# Minibinder edits against a bacterial DNA polymerase beta domain protein region

The target is a DNA polymerase beta domain protein region from bacteria.

Target sequence: MQGDGTSILMKLAEKVRNKYPQARVWLFGSHARGTATKESDLDICVVLPEVHPDDRLAVSDMAWEIGFDCDVHVSTIVVSERNFEEGPVSSSPLVETIRTEGIAA

Starting binder sequence: HRISERRFLRKLRRIRKLAEKEGLMDDPKSREAVKKLLKALFDFRGGKVSAKKVLEAYEELAKFGFEAAEEVRRIIEEIIKEN

All structures here are computed models of the target with the binder, and all binding outcomes are predictions from those models, not measurements.

## Step 1: K39->T

The K39->T variant's predicted grip on the target is far looser than the starting design's. Binder K39, on helix 2, forms a salt bridge with target D61 and lies against target W64. Lysine suits this pair because it carries a positive charge at the end of a long, mostly nonpolar chain. Threonine is short, branched and neutral, and with it the binder has no reliable modelled placement. The starting design remains the running best.

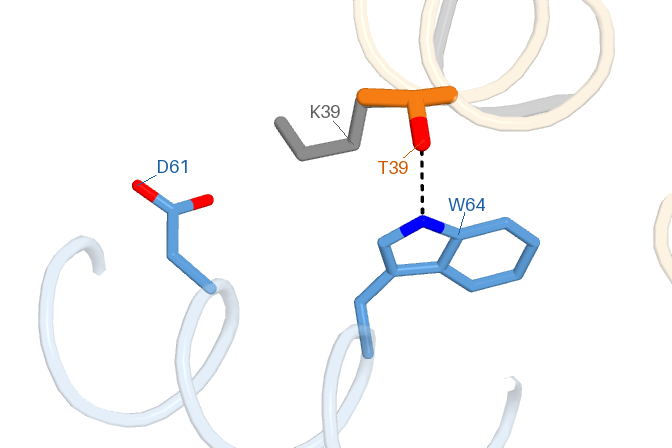
Binder K39->T beside target D61 and W64, with the old side chain in gray, the new one in orange and target residues in blue. The close-ups each come from a single predicted structure, whose polar contacts are dashed; the text follows the consensus of the predictions, so the two can differ.

## Step 2: K39->Q

The modelled interaction between the target and the K39->Q variant suffers badly. Glutamine restores much of lysine's length but not its charge, and again the binder cannot be placed with confidence. This suggests that reach alone is not enough beside target D61 and W64. The edit is dropped.

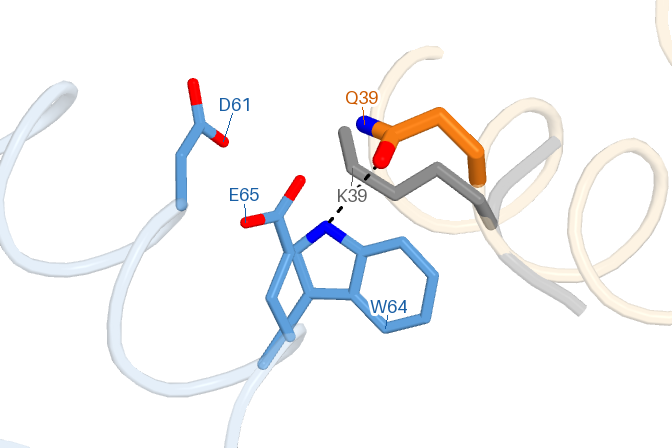
Binder K39->Q with target D61, W64 and E65.

## Step 3: R6->N + R16->K + F42->Y

Predicted binding for this variant is greatly weakened relative to the running best. On binder helix 1, N6 gives up the salt bridge that R6 makes with target D41. Binder K16 keeps the salt bridge to target D71 and the hydrogen bond to the backbone of target F68, but its packing moves from D71 to F68. On helix 2, Y42 stays against target W64 and adds packing and a hydrogen bond with target H73, while binder K35 loses touch with W64.

The new contacts apparently do not offset the losses, though no single edit can be blamed. None is kept.

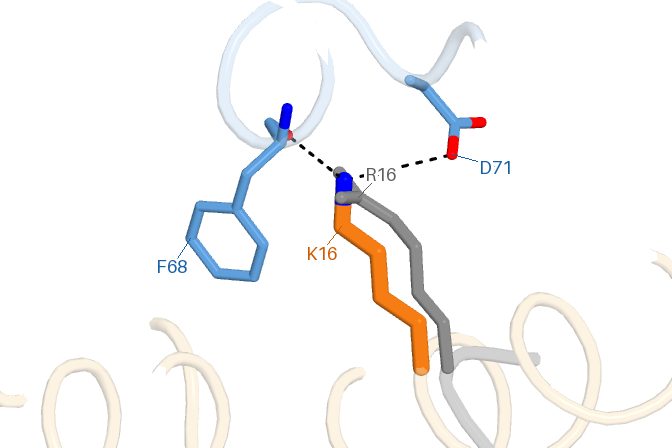
Binder R16->K with target F68 and D71.

## Step 4: F64->V

The F64->V variant is predicted to grip the target more tightly than before. Binder position 64 is on helix 3, and neither side chain makes a lasting target contact. Elsewhere, binder R16 gains packing against target F68, and binder R6 loses its salt bridge with target D41. The smaller residue may let the binder's helices settle differently, an indirect effect that the contacts cannot confirm. This variant becomes the running best.

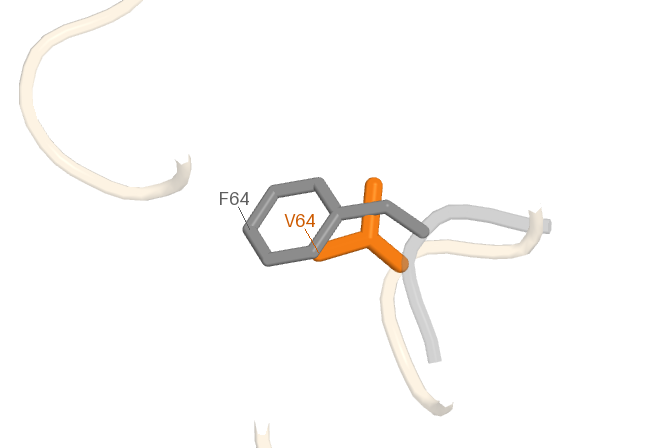
Binder F64->V, with no target residue near enough to draw.

## Step 5: K48->R

The computed interaction between the target and the K48->R variant benefits. This binder loop residue trades a salt bridge with target D61 for packing against target L57, and binder K35 gains packing against target E65. Arginine's longer side chain and flat end may cover the leucine well, while D61 still has binder K39 as a partner. The edit joins F64->V in the running best.

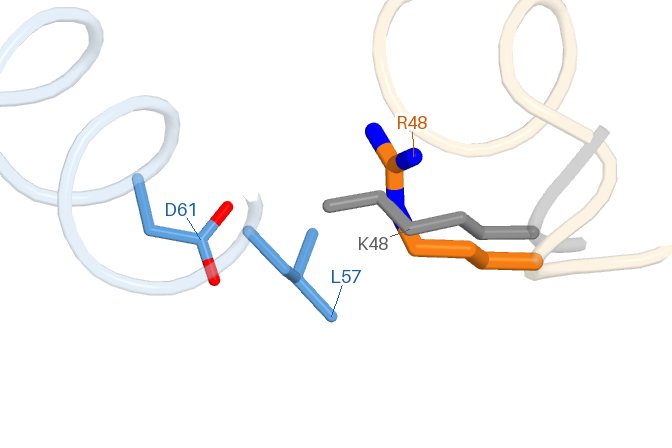
Binder K48->R with target L57 and D61.

## Step 6: I76->V

For I76->V, predicted binding is essentially unchanged relative to the running best. The edit trims one carbon from a side chain on binder helix 4, where neither residue engages the target steadily. It is not carried forward.

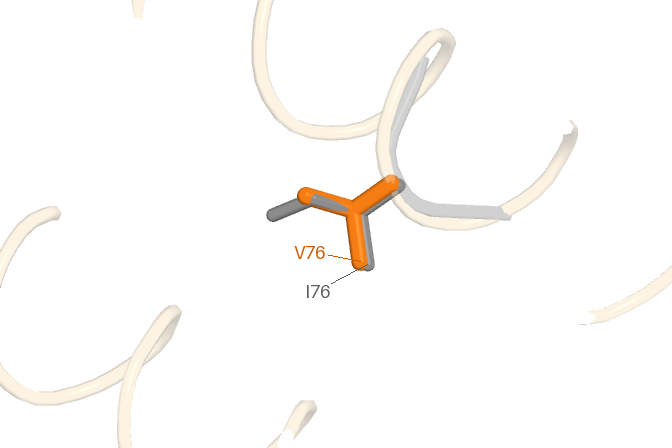
Binder I76->V, with no target residue within drawing range.

## Step 7: K36->R

The K36->R variant's expected grip is about as tight as before. Binder position 36 shares helix 2 with several interface residues, but neither lysine nor arginine finds a consistent target partner there, and the charge stays the same. The running best keeps K36.

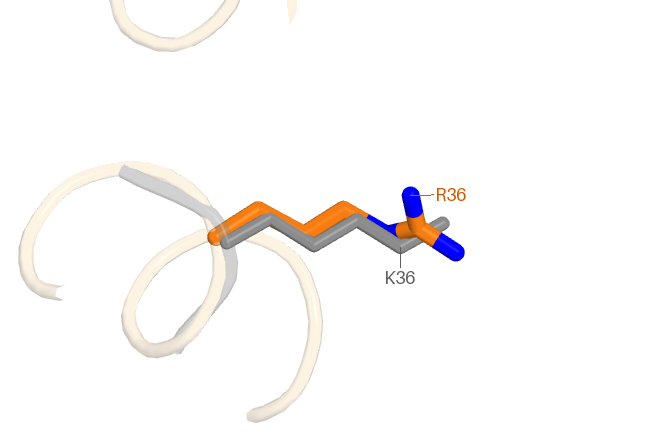
Binder K36->R, with no target residue close enough to show.

## Step 8: L12->T + K17->R + K29->E

The interaction between the target and this variant is predicted to benefit. On binder helix 1, R17 forms a salt bridge with target D71, where K17 has no lasting contact. That loop aspartate now pairs with both R16 and R17 of the binder. Binder positions 12, on helix 1, and 29, on helix 2, hold no steady contact before or after.

The salt bridge is a plausible source of the gain, but K17->R is not tested alone, so the credit belongs to the set. All three edits enter the running best.

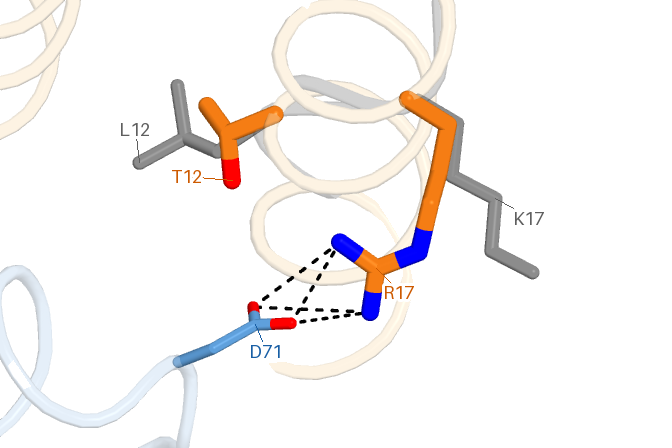
Binder K17->R and L12->T with target D71.

## Step 9: K35->A

The binding prediction for K35->A is about level with the running best. Binder K35, on helix 2, rests against target W64, E65 and F68 and forms a salt bridge with E65. Alanine retains only the packing against F68. The other contacts therefore seem to add little net benefit, perhaps because ordering a flexible lysine has a cost and alanine favors a helix. The edit is not adopted.

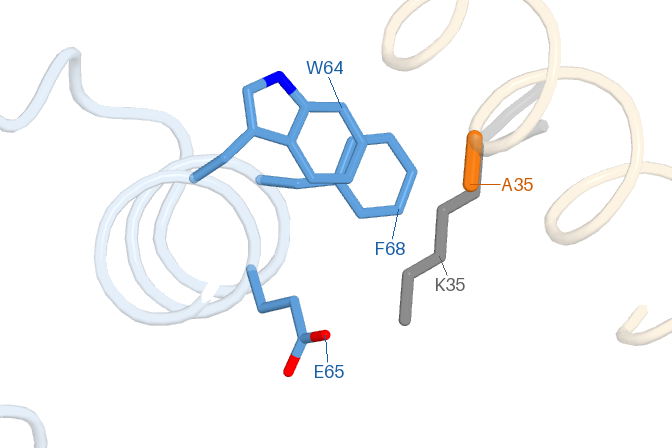
Binder K35->A with target W64, E65 and F68.

## Step 10: E22->Y

The E22->Y variant's modelled grip is not appreciably tighter or looser than before. An aromatic ring replaces a negative charge on binder helix 1, but neither side chain stays in contact with the target. The running best retains E22.

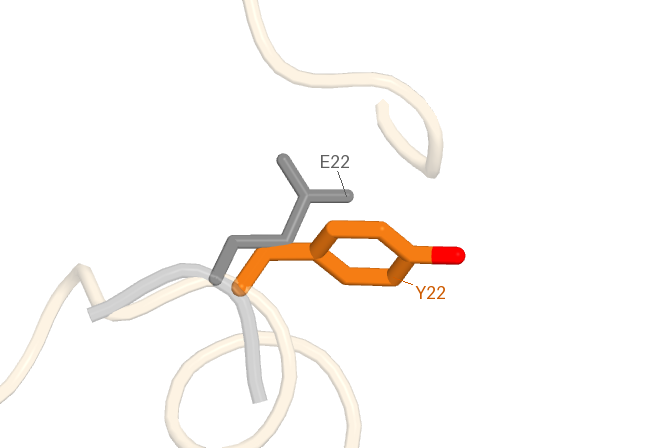
Binder E22->Y, with no target residue near enough to appear.

## Step 11: K39->G

The predicted interaction between the target and the K39->G variant suffers severely. Without a side chain, binder position 39 loses its salt bridge to target D61 and only grazes target W64.

The binder also shifts on the target. Its L9 leaves target H73, and its R16 loses both the hydrogen bond to the target F68 backbone and the packing against target D71. In the new position, binder R13 meets H73, and binder R31 bonds to the F68 backbone and pairs with D71. As with threonine and glutamine, the result suggests that lysine anchors helix 2, and glycine may also destabilize that helix. The edit is dropped.

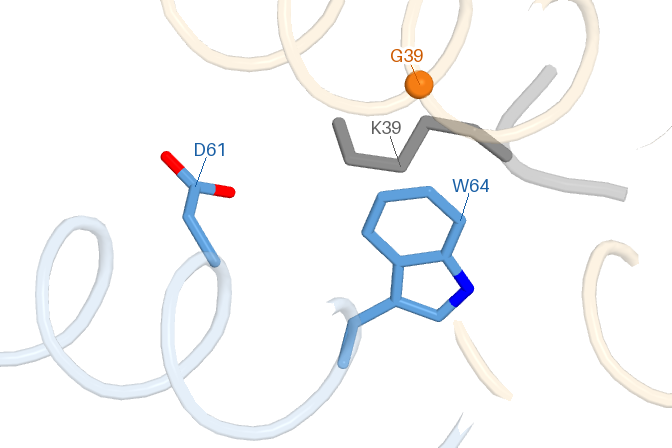
Binder K39->G with target D61 and W64.

## Step 12: R13->K

Computed binding for R13->K is roughly unchanged relative to the running best. Binder R13, on helix 1, pairs with target D71 in the starting design, but by now it only brushes target D41 and H73. Lysine forms a salt bridge with target E39 instead. That pair brings no clear gain, possibly because water competes for both charges, and the binder keeps R13.

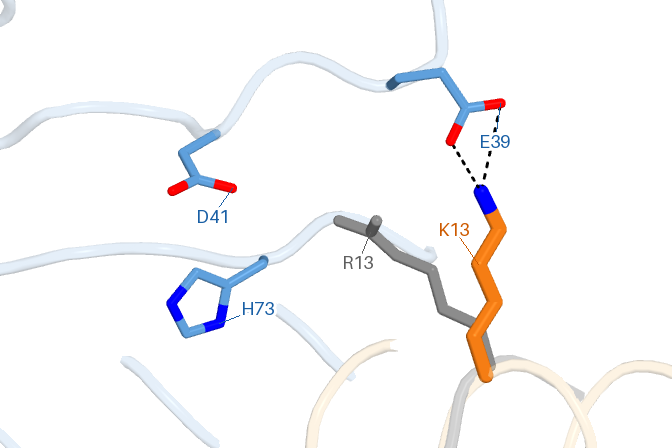
Binder R13->K with target E39, D41 and H73.

## Step 13: M25->W + R31->K + R48->Y

This variant's predicted grip is looser than before. Binder W25, in a loop, and K31, on helix 2, both sit against target F68, as the residues they replace do. Binder Y48 likewise keeps the other loop's contact with target L57. The unchanged partners do not explain the loss, and the three edits cannot be separated. All are discarded.

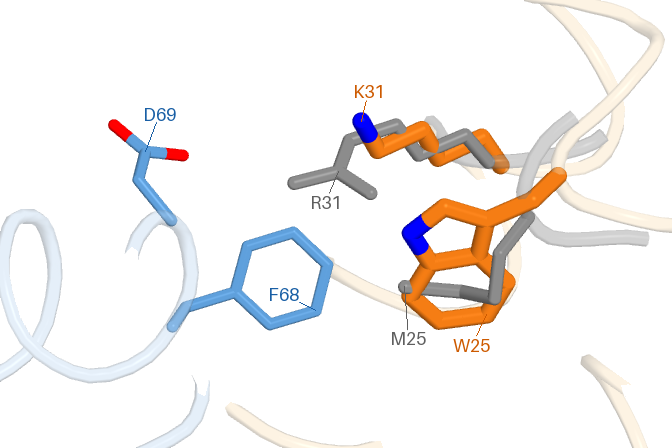
Binder R31->K and M25->W with target F68 and D69.

## Step 14: R16->M

The modelled interaction between the target and the R16->M variant suffers heavily. Methionine on binder helix 1 still lies against target F68, but it loses arginine's hydrogen bond to that residue's backbone, along with the salt bridge and packing at target D71.

The binder moves as well. Its L9 leaves target H73, and its R17 and E20 part from D71. New contacts form from binder E5 to target S60, binder R13 to H73, and binder R31 to the F68 backbone. The likely lesson is that arginine's charged, hydrogen-bonding end holds helix 1 in place in a way that nonpolar packing cannot. R16 stays.

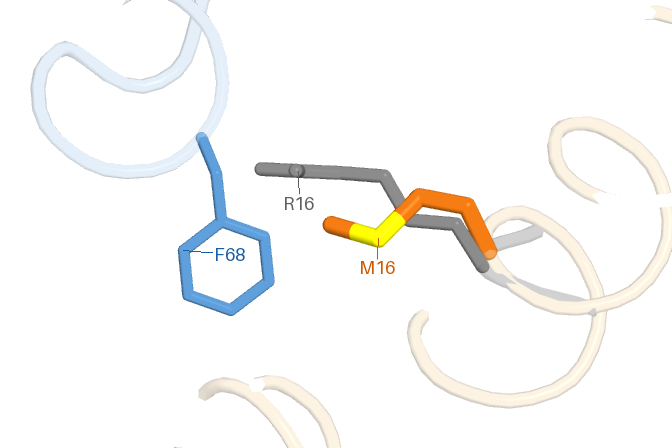
Binder R16->M with target F68, the old binder superimposed on the new pose.

## Step 15: T12->E

With T12->E, expected binding is about the same as for the running best. Binder T12, on helix 1, has no lasting target contact, and glutamate only skims target W64, apparently too lightly to matter. The running best keeps T12.

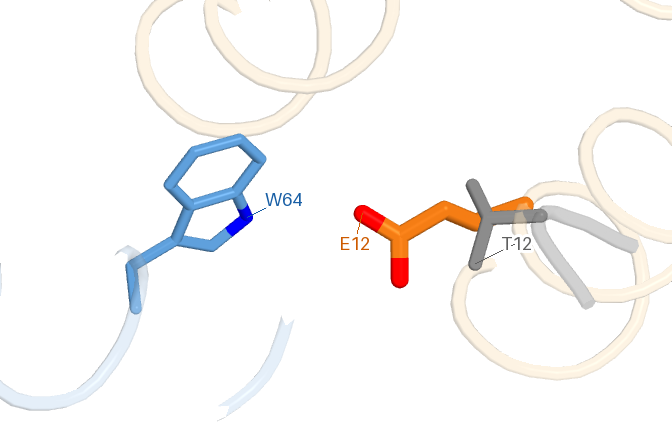
Binder T12->E with target W64.

## Step 16: D43->E

The D43->E variant's computed grip is much the same as before. Binder D43, on helix 2, sits close to the like charge of target D61, and glutamate removes that close approach. Binder R48 then pairs with D61, while binder K39 switches its salt bridge from D61 to target E65. The charges seem to rearrange without net benefit, so the edit is not carried forward.

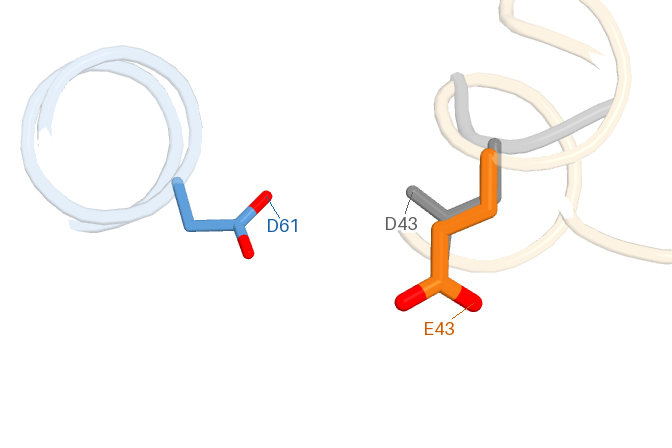
Binder D43->E with target D61.

## Step 17: R17->N + K39->Y + F42->Y

The interaction between the target and this variant is predicted to suffer greatly. The edits remove the binder charges that pair with target D71 and D61, and alter binder K39 and F42, which both rest on target W64. No dependable placement emerges, so new contacts cannot be assigned. The outcome fits the other replacements of K39, though any of the three edits may contribute. None is kept.

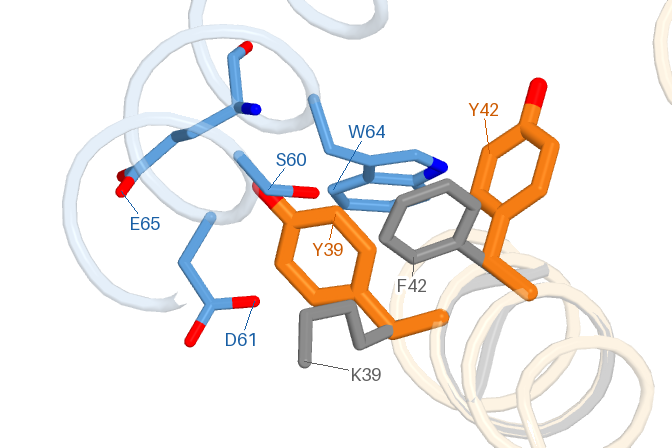
Binder K39->Y and F42->Y with target S60, D61, W64 and E65, the variant superimposed on the earlier design's pose.

## L12->T + K17->R + K29->E + K48->R + F64->V

The best design overall is the one from step 8, which also carries the edits of steps 4 and 5. It is predicted to bind far better than the starting design, and its interface is modelled with confidence.

Final binder sequence: HRISERRFLRKTRRIRRLAEKEGLMDDPESREAVKKLLKALFDFRGGRVSAKKVLEAYEELAKVGFEAAEEVRRIIEEIIKEN

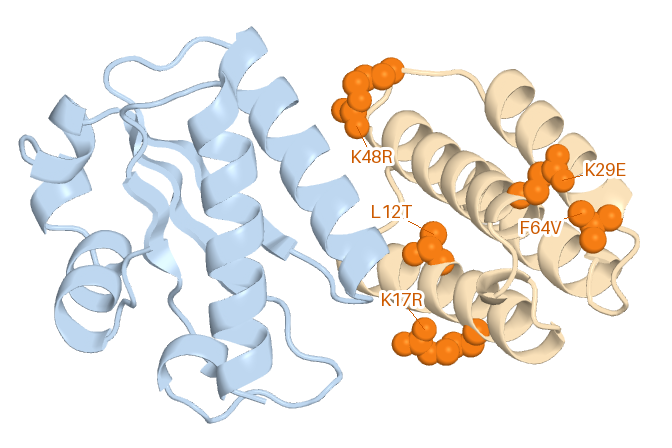
The whole final complex, with the target in pale blue, the binder in pale orange and the side chains that differ from the start as orange spheres.

## What this target wants from a binder

The predictions favor long, positively charged side chains that pair with the target's acids while lying against its aromatic rings. The clearest cases are binder K39, at target D61 and W64, and binder R16, at target D71 and F68. The favored design also has arginine at binder position 17, facing D71, and at position 48, against target L57, although only the latter is tested alone.

Packing surrounds these residues. Binder M25, R31 and L38 meet target F68, binder L38 and F42 meet target W64, and binder L9 meets target H73, but their separate contributions are unknown. Valine is favored over phenylalanine at binder position 64 despite making no steady target contact.

The predictions argue against neutral replacements at binder positions 39 and 16. They also disfavor both combinations containing F42->Y and the joint change at positions 25, 31 and 48. Binder positions 12, 13, 22, 35, 36, 43 and 76 tolerate the single edits tried, even where a salt bridge is gained or lost, so where a charged contact sits appears to matter more than simply having another one.